Review of antibody Fv variants against a Citrobacter colicin immunity domain-containing protein

The starting design was an antibody Fv modelled against a largely helical face of a colicin immunity domain-containing protein from Citrobacter.

Starting design: VH: QVQLVQSGAEVKKPGASVKVSCKASGYTSIYDFMHWVRQAPGQGLEWMGYILVMSGLASYHQNFKDRVTMTRDTSISTAYMELSRLRSDDTAVYYCARNQVTPGGFYIEFIWGQGTTVTVSS VL: DIVMSQSPSSLSASVGDRVTITCKSSQSIYYVYKGTNSLAWYQQKPGKSPKLLIYWASSLESGVPDRFSGSGSGTDFTLTISSLQPEDFATYYCQQTQGTYTFGQGTKLEIK

Target: MTNASLWLIDSFLSGALSASEFDKHYSVAWRNYRDSDDINEIDENTKLYVDCVFTALDLYCSDPKLRDDNYLDDCALLSEVASLNKRWRGSD

Folding the sequences together gives this model.
Amino acid sequence: MTNASLWLIDSFLSGALSASEFDKHYSVAWRNYRDSDDINEIDENTKLYVDCVFTALDLYCSDPKLRDDNYLDDCALLSEVASLNKRWRGSD
Amino acid sequence: QVQLVQSGAEVKKPGASVKVSCKASGYTSIYDFMHWVRQAPGQGLEWMGYILVMSGLASYHQNFKDRVTMTRDTSISTAYMELSRLRSDDTAVYYCARNQVTPGGFYIEFIWGQGTTVTVSS
Amino acid sequence: DIVMSQSPSSLSASVGDRVTITCKSSQSIYYVYKGTNSLAWYQQKPGKSPKLLIYWASSLESGVPDRFSGSGSGTDFTLTISSLQPEDFATYYCQQTQGTYTFGQGTKLEIK
């Protein structure tokens, strides 16, 4: 029942994926999940969690030359995703 | 138990390509990271990259990104590494290695294939 | 790109000796979210695949003798063998595991 998005978040939080690799892989997995029948099989809090992580990645930029004050760097992305994870685990 | 079994030794000429296979037997998972690591004779271990089995997307070390392609076929539990434009200094043993990340865990477990010797000579 | 540097390149020691091998990363590999360092140690014997000894800098892999221990934080790490045994003849590698997976150049341990 664990979707690919949840596994990728755990891989990022564990340190197995860098922020830039997480960004690359998560976008593919999230769109596949969103467009699948599996979206109807998970609870509202988990849907919010995986969607909020996608929103955080929308603010992330891995290239320092392209990044301005409105984008998250690697450390800020990790902190945001960790915070979202903590809220999701606490809402259980 | 999971075992990784690699394809047999290869002898190639400079300029050719080689494709090494790595078949997982026993319990298999789409959640694996499949790594490729090589070791030239008398030299150390050199990480080349990984492929995520679930997505088929790969991450390459910058030294190899122009010449390496990593793929997989989930229907036969097999990963592939192809190295093109071979040079004599590509002579090495090529290993596949699997790691898993447990949910919520800090633990990275590596299981290694037996290695595939690739010899590049004129 | 995180570069891992090991020292010494080789050493000789006698059975029963305490041996230390060091590894230095070009940048911190301390993973603040988990409070651990993303470092592994491997043993490799001639003709064999590498064997994991230590992960997260100090955690002993199942089945590895407790004479092996790992320590360090940030950029500086040490593998210690407290009482060297004849079967510990091997080459030892550190590896950082923080999103990329680069190795140190190795330390060859010869037993007198």

The structures and binding effects described here, however plausible, were computed and not measured. Binder residues carry H: for the heavy chain or L: for the light chain, and residues without a prefix belong to the target. Numbering is sequential along each chain.

The heavy chain gathered around target W7. In CDR-H1, H:Y31 lay against that tryptophan, and H:F33 touched it along with S11, A16 and L17. In CDR-H2, H:M54 covered A4, W7 and L8, H:L52 and H:L57 met H25, H:L57 also reached V28, and H:S59 hydrogen-bonded to E21.

The light chain held the end of the same helix and the loop after it. L:Y31 hydrogen-bonded to the backbone of F12, L13 and G15, L:Y33 rested on L13 and A82, and L:K34 leaned on S14. From CDR-L3, L:G99 and L:Y101 bonded to the backbone of G15 and A16, respectively. Each candidate was compared with the parent, meaning the best design at that point.

1. The L:K34Y mutant looked like a wash in the predictions. The CDR-L1 lysine had touched only S14, while the tyrosine spread over both L13 and S14. That wider coverage of the helix end brought no evident benefit, and the parent kept its lysine.

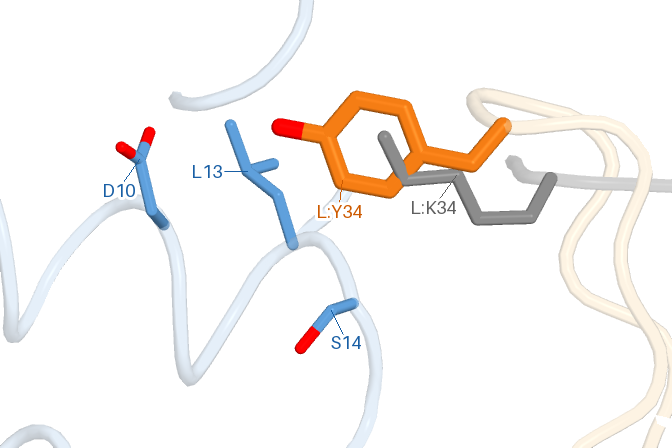
L:K34Y beside target D10, L13 and S14, with the old side chain in gray, the new one in orange and target residues in blue. These views use one predicted model apiece and draw its polar contacts as dashes; the text counts only contacts that most of the models share.

2. After L:Y101A, the binder showed a loss in predicted affinity. The tyrosine had hydrogen-bonded to the backbone of A16, whereas the alanine could not be placed reliably. A methyl group has neither the reach nor the hydroxyl for that bond, which probably explained the loss. The tyrosine stayed.

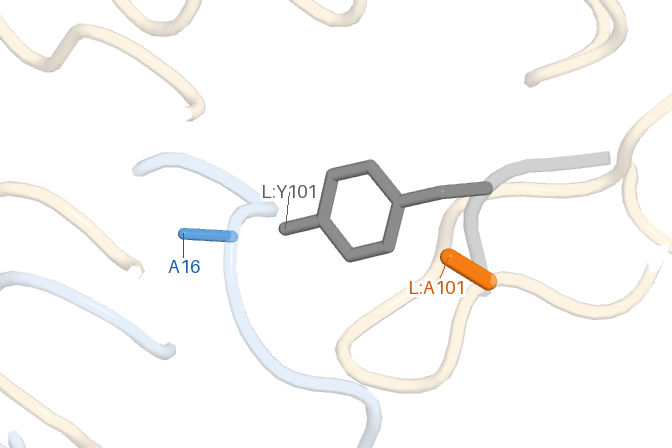
L:Y101A shown with target A16.

3. In the computational screen, H:D32S was predicted to strengthen binding. The CDR-H1 aspartate had made no lasting contact, and the serine only grazed W7. Nearby, however, H:Y50 gained contact with L17 and H:L52 with W7. Removing a charge beside this hydrophobic patch may have let the heavy chain settle more closely. This candidate became the parent.

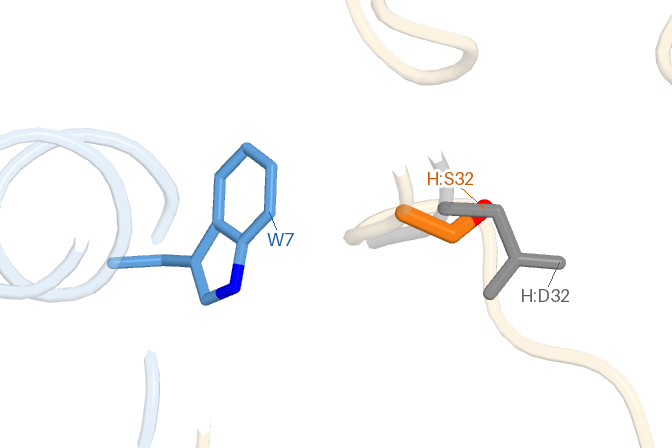
H:D32S shown with target W7.

4. For H:Y31E, the computed verdict was a loss. In the new parent the tyrosine covered N3, A4 and W7, but glutamate kept only W7, and H:M54 lost its contact with L8. A flexible, charged side chain seemed a poor substitute for a broad ring lying along the start of the helix. The mutation was dropped.

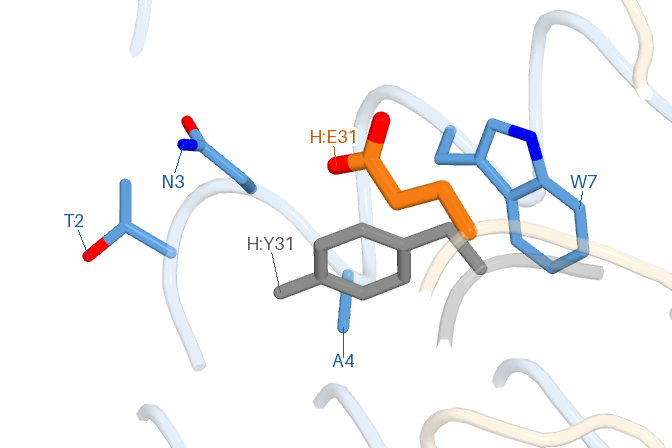
H:Y31E beside target T2, N3, A4 and W7.

5. In the H:S32R variant, modelled recognition of the target was far poorer. Serine had sat at the edge of W7, and the model gave no dependable placement for arginine. A long, charged side chain may not have fitted so close to the packing around W7, although no clash could be established. Serine was retained.

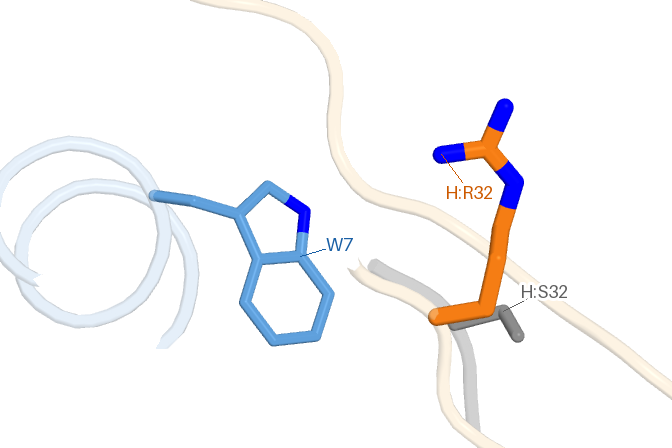
H:S32R shown with target W7.

6. The L:Y33W mutant looked about even with the parent in predicted binding. Tryptophan preserved the tyrosine's packing against L13 and A82 but not its hydrogen bond to N85, and H:Y50 lost contact with L17. Either aromatic ring apparently served this nonpolar patch, which suggested that the bond to N85 was dispensable. The parent was unchanged.

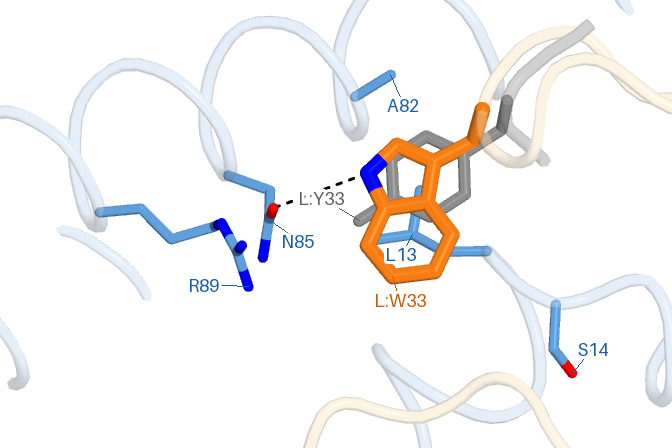
L:Y33W among target L13, S14, A82, N85 and R89.

7. After L:Y31Q, the binder was expected to have lower affinity than the parent. The tyrosine had bonded to the backbone of F12, L13 and G15 while lying against L13, S14, G15 and L78. Glutamine merely touched S14, and the contact between H:Y50 and L17 disappeared. It seemed to give up the tyrosine's hold on the helix end without supplying a replacement, and it was not kept.

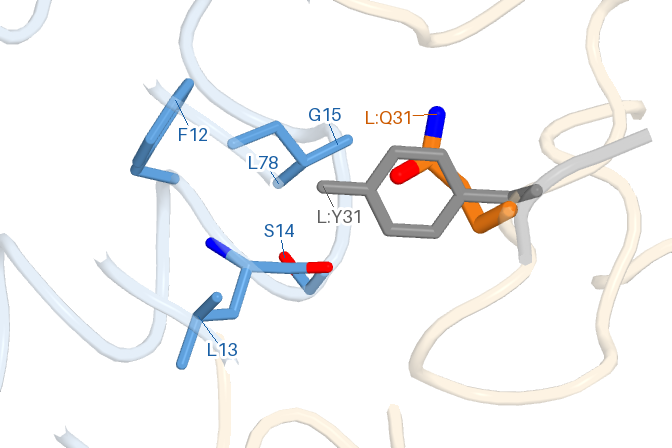
L:Y31Q beside target F12, L13, S14, G15 and L78.

8. H:L52A was predicted to weaken binding severely. The CDR-H2 leucine had bridged W7 and H25, and with alanine there was no trustworthy pose. The likely cause was the loss of nonpolar bulk between the two target rings, a space too wide for a methyl group to fill. Leucine stayed.

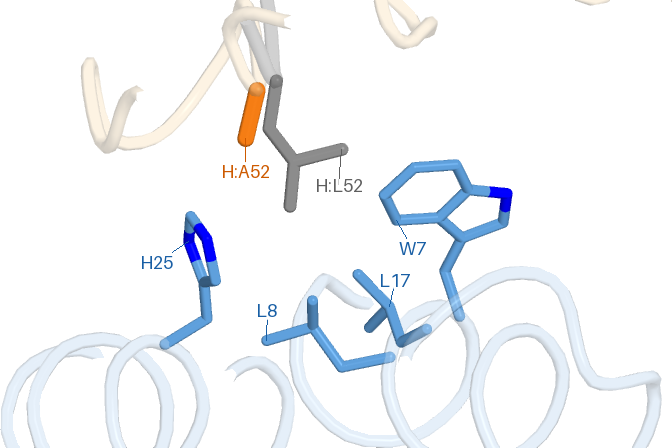
H:L52A, with the variant laid onto the parent's pose, near target W7, L8, L17 and H25.

9. The computed verdict on H:G104D was neutral. The backbone of this CDR-H3 glycine had hydrogen-bonded to D10, while the aspartate made no persistent contact with the target. Losing the bond and adding an acid near another acid might have been costly, so the result suggested that this contact contributed little. The parent kept glycine.

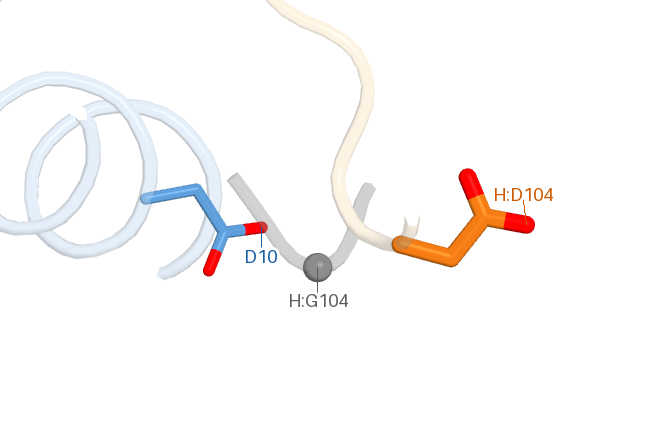
H:G104D shown with target D10.

10. In the L:Y31N variant, predicted recognition of the target was far better. Asparagine kept a hydrogen bond to the backbone of L13 but gave up the tyrosine's other bonds and its packing. Its neighbours gained contacts, with L:V32 reaching L78 and L:K34 bonding to the backbone of S14. The short amide may have let CDR-L1 draw closer while still holding the helix end. Glutamine, one methylene longer, had made no such bond, so exact reach seemed to matter more than simply removing the ring. This candidate, which also carried H:D32S, became the parent.

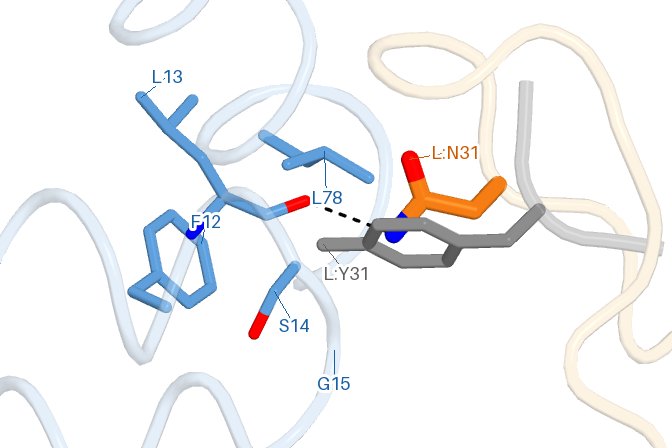
L:Y31N beside target F12, L13, S14, G15 and L78.

11. The H:F33Y mutant looked like a large step backward in the predictions. Phenylalanine had nestled among W7, S11, A16 and L17, but the tyrosine's placement was uncertain. Since the two differ only by a hydroxyl, this mostly nonpolar site probably lacked either the room or a bonding partner for that group. Phenylalanine was retained.

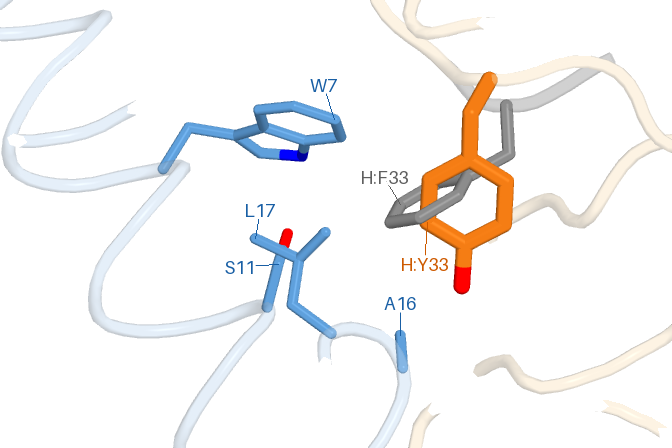
H:F33Y, with the variant laid onto the parent's pose, among target W7, S11, A16 and L17.

12. After H:Y31L, computed affinity fell far below the parent's. Leucine touched W7 but lost N3 and A4, and the binder shifted, separating H:M54 from A4 and L:Y33 from A82. Taken with the glutamate result, this suggested that the position needed the length and flat face of tyrosine, and that hydrophobicity alone was insufficient. The mutation was set aside.

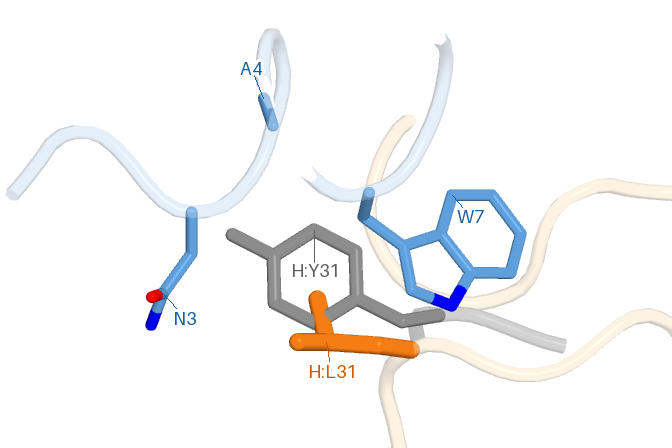
H:Y31L beside target N3, A4 and W7.

13. In the screen, H:F33S was predicted to weaken binding greatly. The ring's contacts with W7, S11, A16 and L17 were gone, and the binder adopted a different pose in which serine only brushed target L59. A small polar residue presumably left too much of the site empty to hold the original orientation. The parent stood.

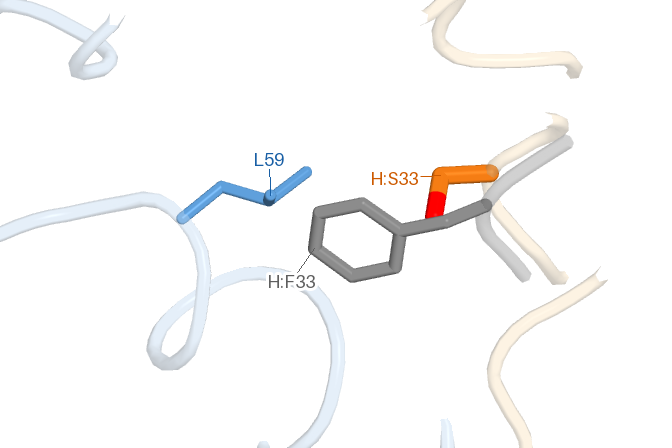
H:F33S near target L59, with the parent laid onto the variant's pose.

14. For H:S32A, the predicted verdict was a tie. Alanine skimmed W7 just as serine had. The serine hydroxyl therefore appeared unnecessary, and its earlier advantage over aspartate more likely came from being small and uncharged. Serine remained in the parent.

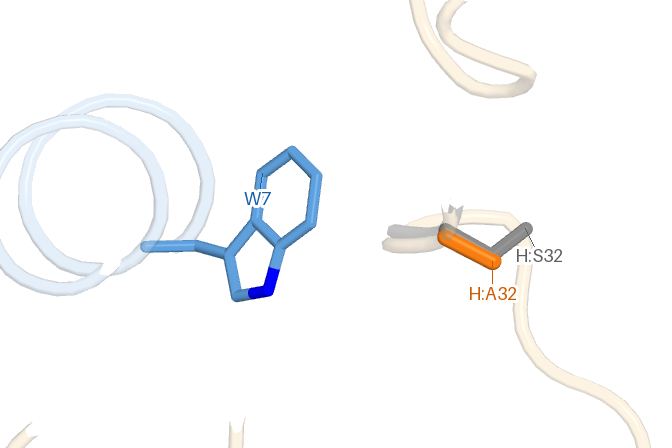
H:S32A shown with target W7.

15. In the L:Y33D variant, computed recognition was much poorer. The tyrosine had covered L13 and A82, while aspartate could not be positioned with confidence. Because tryptophan had been tolerated here, the simplest reading was that this patch favored a broad aromatic surface, which a short carboxylate could not provide. Tyrosine stayed.

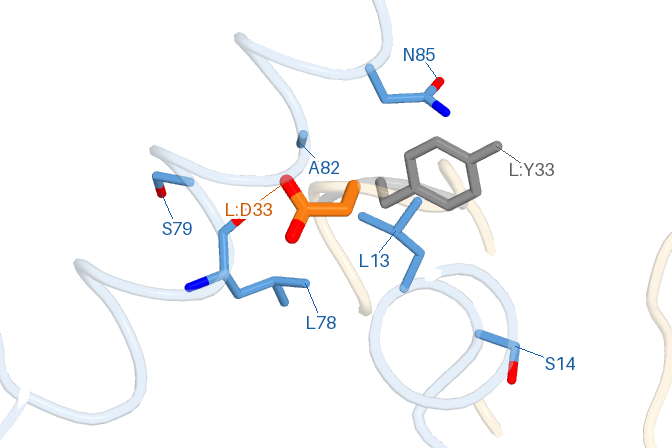
L:Y33D, with the variant laid onto the parent's pose, near target L13, S14, L78, S79, A82 and N85.

16. The H:S32K mutant looked like a major setback for predicted binding. In place of serine's light touch on W7, lysine had no well-defined position. The result echoed arginine and, with aspartate also trailing serine, suggested that added size or a charge of either sign was unwelcome here. It was not carried forward.

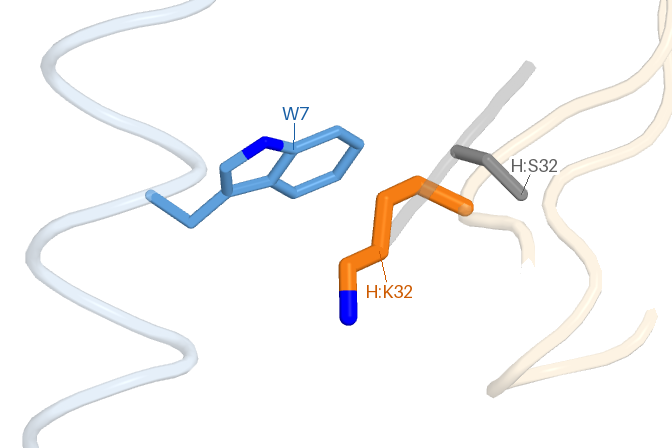
H:S32K, with the variant laid onto the parent's pose, beside target W7.

17. After H:F33Q, the binder showed a steep loss in modelled affinity. No reliable arrangement replaced the phenylalanine's packing against W7, S11, A16 and L17. Glutamine offered more bulk than serine, but its flexible, polar side chain apparently could not stand in for a nonpolar ring. The parent kept phenylalanine.

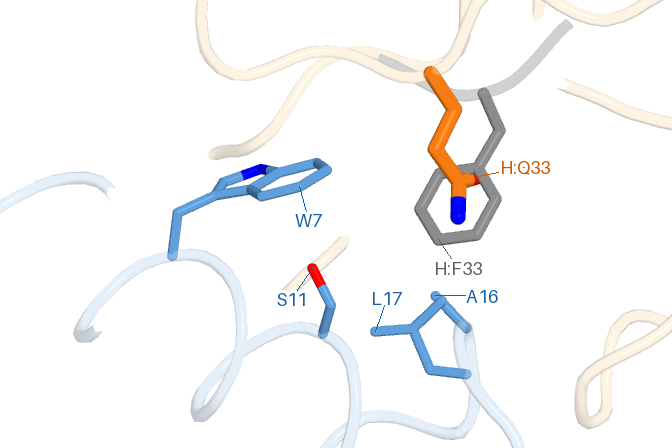
H:F33Q among target W7, S11, A16 and L17.

18. H:S55D was predicted to strengthen binding. Both serine and aspartate hydrogen-bonded to H25 from CDR-H2. With aspartate, the backbone of H:A58 gained a bond to K24 and L:W56 came against S14, while L:K34 lost its bond to the S14 backbone. A carboxylate may have been a better partner for the histidine, and may also have suited the positive charge of neighbouring K24. The mutation was kept.

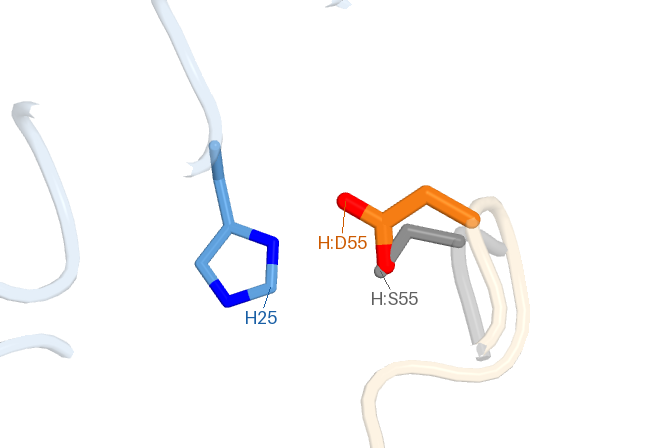
H:S55D shown with target H25.

Candidate 18 ranked best overall. It combined H:D32S, H:S55D and L:Y31N, had a confidently modelled interface, and was predicted to bind far better than the starting design.

Final design: VH: QVQLVQSGAEVKKPGASVKVSCKASGYTSIYSFMHWVRQAPGQGLEWMGYILVMDGLASYHQNFKDRVTMTRDTSISTAYMELSRLRSDDTAVYYCARNQVTPGGFYIEFIWGQGTTVTVSS VL: DIVMSQSPSSLSASVGDRVTITCKSSQSIYNVYKGTNSLAWYQQKPGKSPKLLIYWASSLESGVPDRFSGSGSGTDFTLTISSLQPEDFATYYCQQTQGTYTFGQGTKLEIK

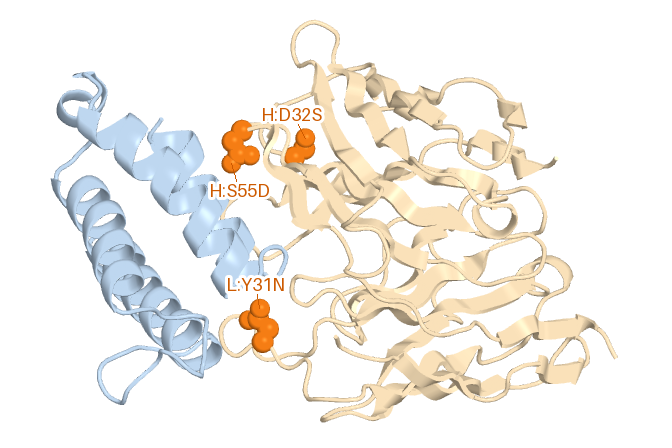
The whole final complex, with the target in pale blue, the binder in pale orange and the side chains of H:S32, H:D55 and L:N31 as orange spheres.

The predictions favored close aromatic and aliphatic packing around target W7. This came from tyrosine at H:31 along N3 and A4, phenylalanine at H:33 against S11, A16 and L17, and leucine at H:52 bridging to H25. H:M54 shared the patch but was never varied. Beside these, H:32 did best when small and neutral, as serine or alanine, and aspartate was preferred to serine at H:55, facing H25.

On the light chain, the models favored asparagine at L:31 bonding to the L13 backbone, an aromatic ring at L:33 over L13 and A82, and tyrosine at L:101 reaching the A16 backbone. L:34 and H:104 each tolerated the one substitution tried. The changes to avoid, on these predictions, were charged or long residues at H:32, loss of the ring at H:31 or L:33, glutamine at L:31, truncation of H:52 or L:101, and polar groups at H:33, even a single added hydroxyl.